# Swapping side chains on a minibinder for a bacterial ferredoxin

The target is bacterial Ferredoxin-1: MPLNKLTLMPDRVEILLPDGSCLTDIEYERPEQLIPFGCRSGACGACVIEVLDGSASLGEADPDERDFLEDLGRADGNHRLACQCRLLGAATVRVAQQ

The starting design is an 82-residue minibinder: SEREIERVARAFERMVRRVFPHLSDRTVQDIVFNFIVIARRKRAQGLLSKRVFRLIAYKKGRRLDPRKGRRMDRLMARALGQ

Folding the sequences together gives this model.
Amino acid sequence: MPLNKLTLMPDRVEILLPDGSCLTDIEYERPEQLIPFGCRSGACGACVIEVLDGSASLGEADPDERDFLEDLGRADGNHRLACQCRLLGAATVRVAQQ
Amino acid sequence: SEREIERVARAFERMVRRVFPHLSDRTVQDIVFNFIVIARRKRAQGLLSKRVFRLIAYKKGRRLDPRKGRRMDRLMARALGQ
């Protein structure tokens, strides 16, 4: 099964996940809370990430996700809800603050 | 006003706990925090209204459970005196 690399900035933590894995699977690979997951349904906004590279590798955001991010003022950046992402290739992200 | 947002957010928290009793306290607080952030942004844009509070509640309910959007909207409408 092919593995894809997720790099978390600023600490440059590299995580390998099987192709198509939900980003919540990070919790099985590393014991520290690298991305703060909450509801896992895309409702709470705890897991907002900024995509620094590889946005195509995270799967498409559906209209509800885009609408939620717009309501939070993050529509014009490369932002996603990490719990709604599948890792389909290499990507680099960081947790959004605020 | 900021006091109105805080009052409505407390009502919203009660609704979330009522409709989704299985959510952890942390998750509920995150949902309520995001409700407040969205409301503050709408107020800063001059767009905050009772309809906007209802829309936020509807969207949150639907994201948590597709069948619960209308219930959250109706509960918010009652909390707003509609």

The site on the target has two parts. One is a helical stretch where acidic D64, D67, E70 and D71 sit among hydrophobic F68 and L72. The other is made of loops, including Q33, P36 to C39, G42 to A46, G73 and Q98, and is rich in small residues that leave the backbone accessible.

Every structure here is computed, and every verdict on binding comes from a prediction about the interface, with nothing measured. The starting design is the running best at the outset, though the calculation cannot place it reliably on the target.

## L64M

What does methionine do in place of leucine on the binder's third helix? It is expected to hurt. Both are hydrophobic, with methionine the more flexible, but neither design docks convincingly enough for contacts to explain the difference.

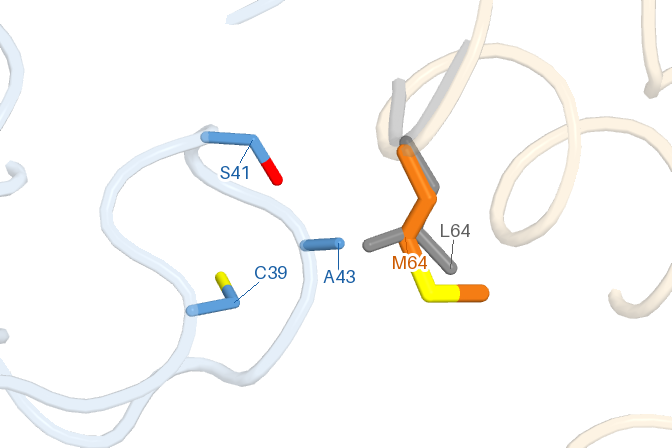
L64M near target C39, S41 and A43, with the old side chain in gray, the new one in orange and target residues in blue. In every panel, a dashed line is a polar contact in that particular model; the description keeps to bonds found in a majority of the models.

## T27D

How does an acid fare at binder position 27, in the second helix? Predicted binding is weaker. Negative charge may be unwelcome near an acidic target, but that is a guess while the placement is uncertain.

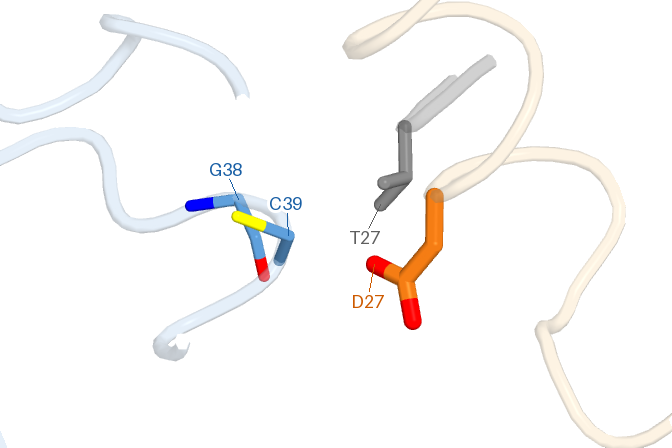
T27D with target G38 and C39.

## K60E

What happens when a charge on the third helix is reversed? The calculation disfavors the swap. Neither design has trustworthy contacts, though glutamate in place of lysine could plausibly be repelled by the target's acids.

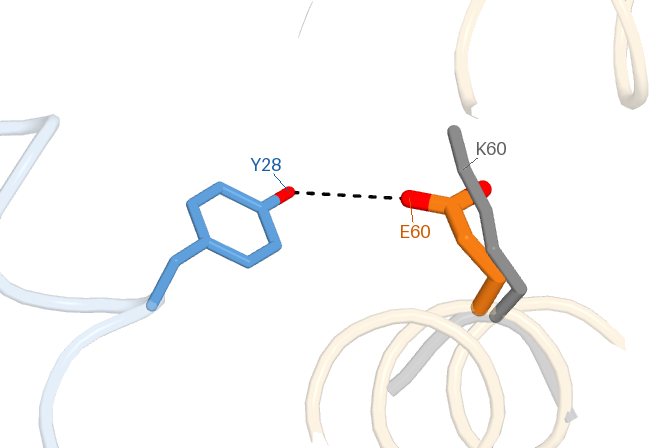
K60E with target Y28, the old binder laid onto the new pose.

## D73E

Does a longer acid on the binder's fourth helix matter? The swap is predicted to be tolerated, with about the same result as before. Glutamate keeps the charge, the docking remains unresolved, and the running best stays as it is.

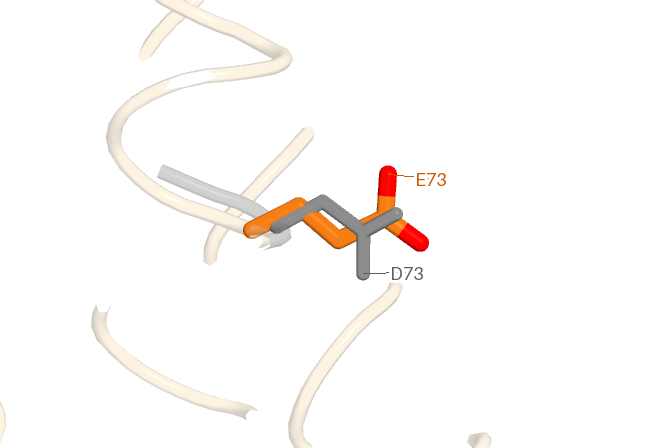
D73E, with no target residue close enough to draw.

## N34I

What about trading a polar side chain on the second helix for a greasy one? The variant is a poorer predicted binder. Isoleucine lacks asparagine's hydrogen-bonding amide, but these uncertain models cannot show whether that is the cause.

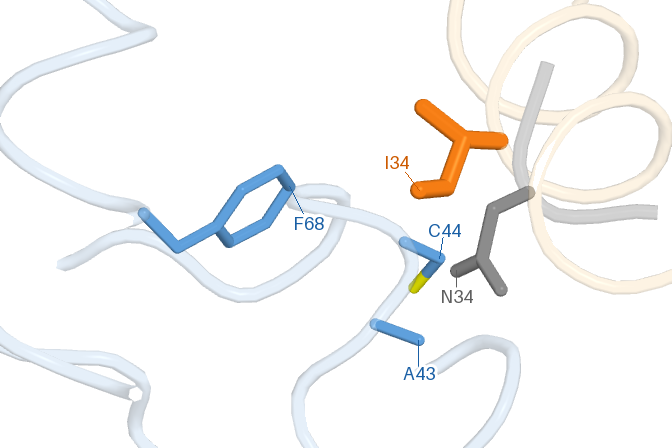
N34I with target A43, C44 and F68, the old binder laid onto the new pose.

## T27W

How does binder position 27 respond to the largest side chain? Tryptophan is predicted to be damaging. It is neutral, so charge cannot be a shared explanation for this step and T27D, and again there are no dependable contacts to consult.

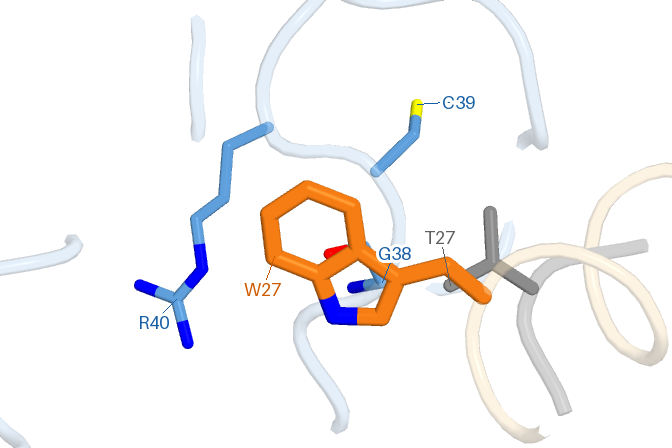
T27W with target G38, C39 and R40.

## R62K

Can lysine stand in for arginine on the third helix? The prediction is essentially unchanged. Both offer a positive charge on a long arm, although neither design is placed well enough to identify a partner. The running best keeps R62.

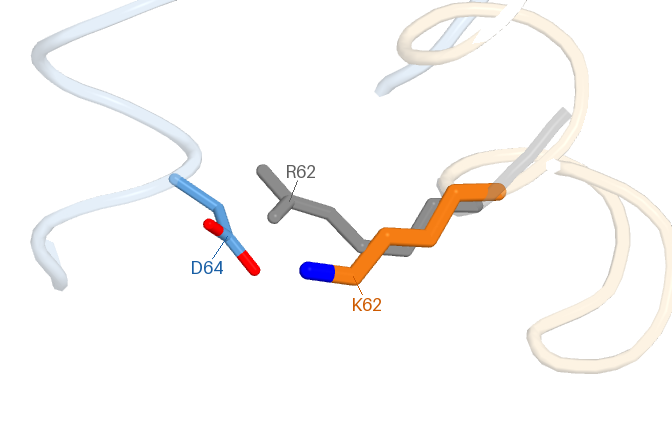
R62K with target D64.

## L64K

What does a positive charge do at binder position 64? Lysine is expected to hurt. Since methionine also loses here, leucine's branched shape may matter along with its hydrophobicity, though the docking is too doubtful to confirm it.

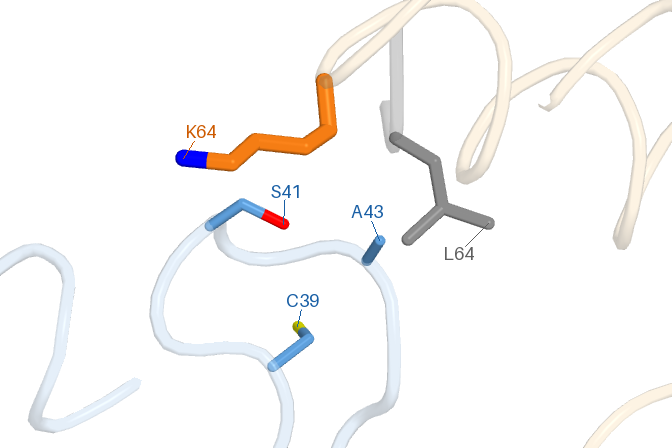
L64K with target C39, S41 and A43.

## R41D

How does the second helix take a switch from base to acid? Predicted binding weakens. The swap makes the binder less complementary in charge to the target, a possible cause that cannot be traced to any particular contact.

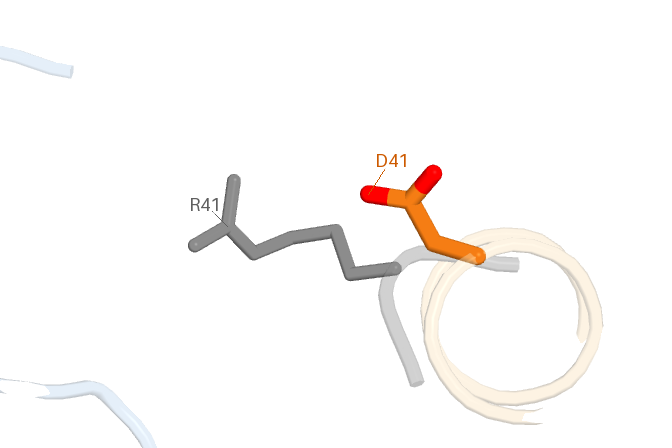
R41D, the old binder laid onto the new pose, with no target residue close enough to draw.

## K42V

And valine for the lysine next door? This swap is disfavored by the calculation. It removes a positive charge and adds a residue that helices accommodate less readily. Without a settled complex, either could be responsible.

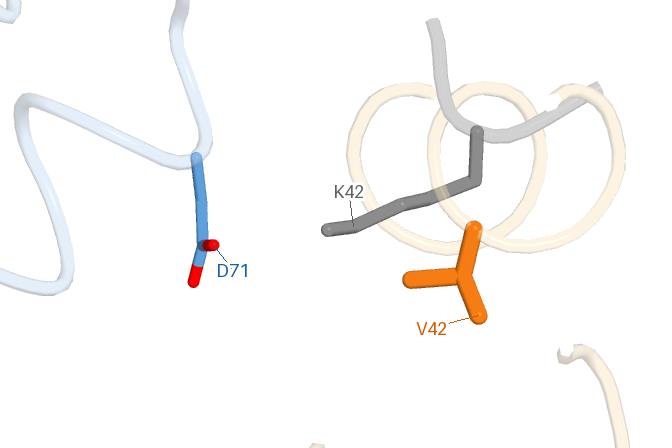
K42V with target D71.

## T27F

Does a smaller aromatic than tryptophan suit binder position 27? Phenylalanine makes a poorer predicted binder than the running best. It is still much bulkier than threonine, but the models are too uncertain to demonstrate crowding.

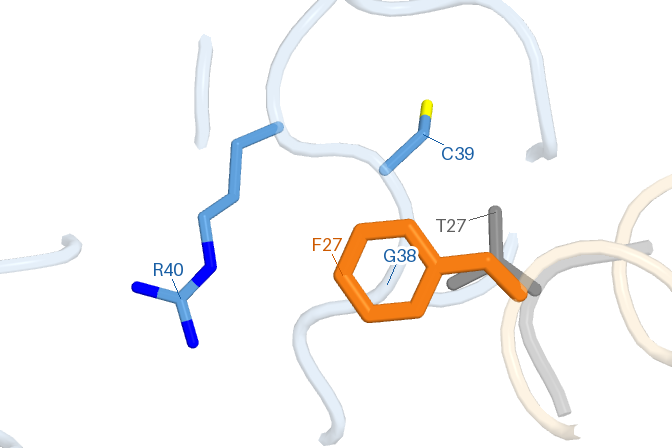
T27F with target G38, C39 and R40.

## K59R

What comes of exchanging lysine for arginine on the third helix? The swap is predicted to be damaging. It conserves charge, yet fares differently from the reverse exchange at position 62, and no reliable contacts say why.

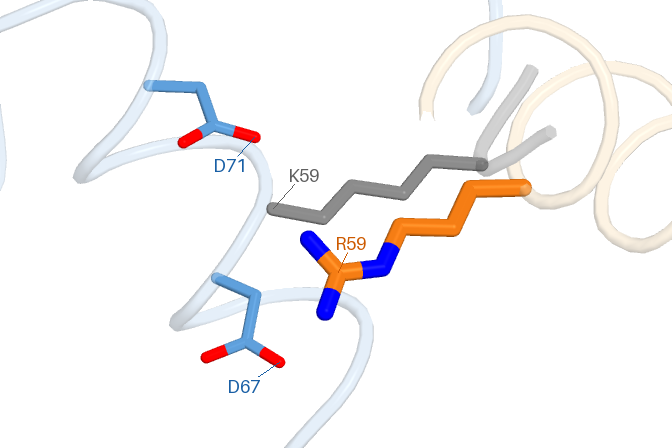
K59R with target D67 and D71.

## T27M

How does a flexible hydrophobic chain do at binder position 27? Methionine is expected to hurt, with the docking still unresolved. Aspartate, tryptophan, phenylalanine and methionine all lose to threonine, which suggests a preference for a small, uncharged side chain. The running best is still the starting design.

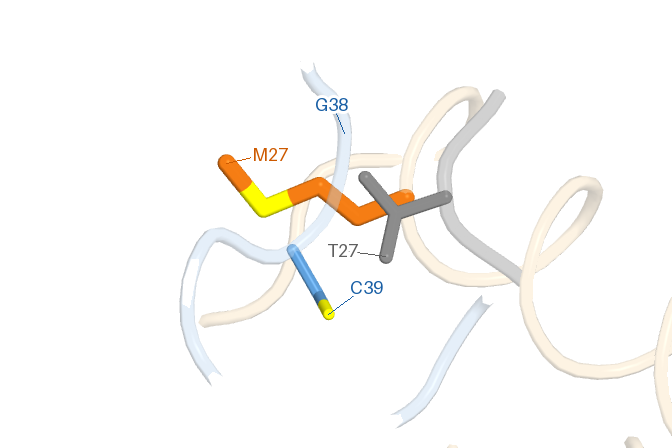
T27M with target G38 and C39.

## K60F

What does an aromatic ring do at binder position 60? Predicted binding is far stronger. The lysine design has no dependable placement, whereas this one docks convincingly, with binder F60 resting against target F68.

The likely reason is that the two rings bury hydrophobic surface together, giving the third helix an anchor that neither lysine nor glutamate supplies. Even beside a cluster of acids, the nearest partner can matter more than overall charge. K60F is carried into the running best.

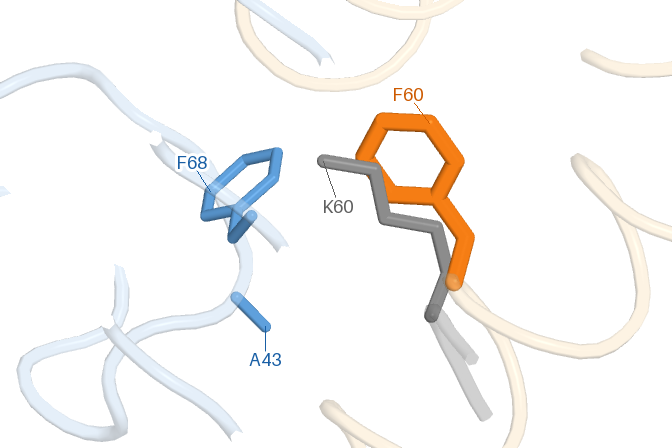
K60F with target A43 and F68.

## D30Y

With F60 in place, how does tyrosine compare with aspartate on the second helix? The swap is predicted to be advantageous. Binder D30 lies against target A46, while Y30 keeps that contact and also reaches target C44. Hydrogen bonds appear elsewhere too, from binder R26 to target Q33 and from binder N34 to the backbone of target G45.

A broad ring probably covers these small loop residues better than a short acid does, and may seat the whole helix more snugly. Losing a negative charge could also contribute. D30Y joins K60F in the running best.

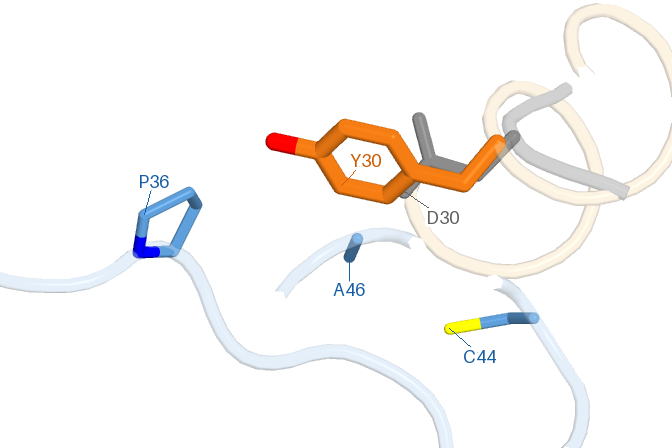
D30Y with target P36, C44 and A46.

## N34D

What happens when the amide at binder position 34 becomes an acid of nearly the same shape? The calculation strongly disfavors it. N34 hydrogen bonds to the backbone of target C44 and G45 and nestles against target L72. D34 keeps the G45 bond and the L72 contact but loses the bond to C44, and binder I31 loses its contact with C44 as well.

Asparagine can both donate and accept hydrogen bonds, while charged aspartate only accepts and is costly to bury. A need for the neutral amide would explain this large drop and also fits the earlier result with isoleucine. The running best keeps N34.

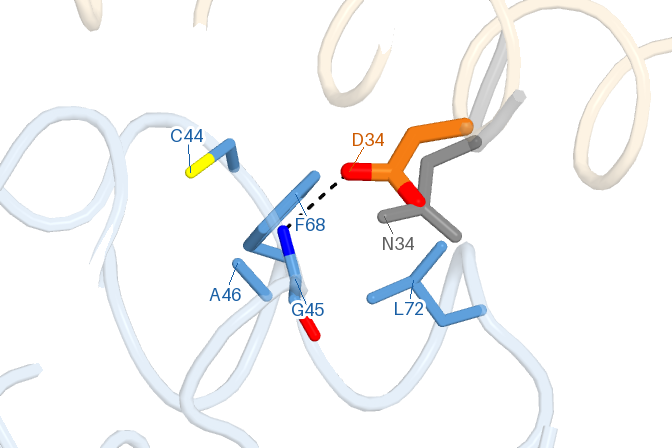
N34D with target C44, G45, A46, F68 and L72.

## The K60F/D30Y design

The best design overall carries K60F/D30Y. It is a far better predicted binder than the start, and its interface is modelled with confidence.

Its sequence is: SEREIERVARAFERMVRRVFPHLSDRTVQYIVFNFIVIARRKRAQGLLSKRVFRLIAYKFGRRLDPRKGRRMDRLMARALGQ

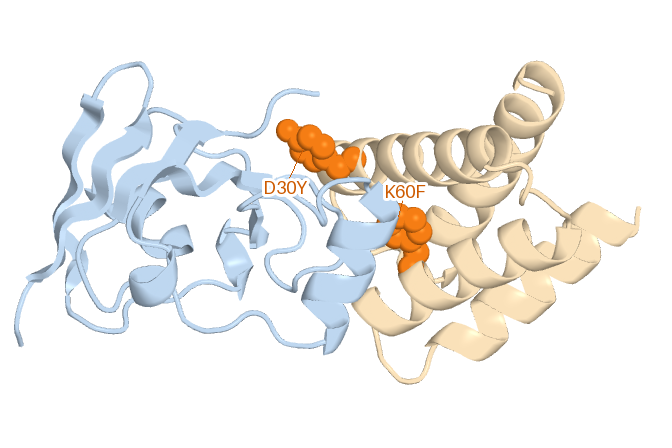
The final complex, with the target in pale blue, the binder in pale orange and the side chains that differ from the start as orange spheres.

## What this target wants

The predictions favor a binder that meets the site with its second and third helices. On the third, an aromatic at position 60 against target F68 brings the large gain. Basic residues around it address the target's acids: binder K59 and R63 form salt bridges with D67 and D71, and binder R62 with target D64. Binder R63 also leans on target A43 and F68, while binder L64 covers A43.

On the second helix, the predictions favor tyrosine at 30 over target C44 and A46, and asparagine at 34 to hydrogen bond with the loop backbone. Binder T27 sits against target G38 and C39, where the glycine may allow a close approach that suits a small side chain. Binder R41 hydrogen bonds to the backbone of target D71 and touches L72 and G73. Binder R26, I31, F33 and I38 complete the modelled interface, meeting target Q33, C44, Q98 and the D71–L72 pair respectively, though none is tested by a swap.

The clearest thing to avoid is aspartate at binder position 34. The calculation also disfavors acids at 27, 41 and 60, larger hydrophobic residues at 27, isoleucine at 34, valine at 42, arginine at 59, and methionine or lysine at 64. Those swaps are all made in a design with uncertain docking, so they are softer guidance.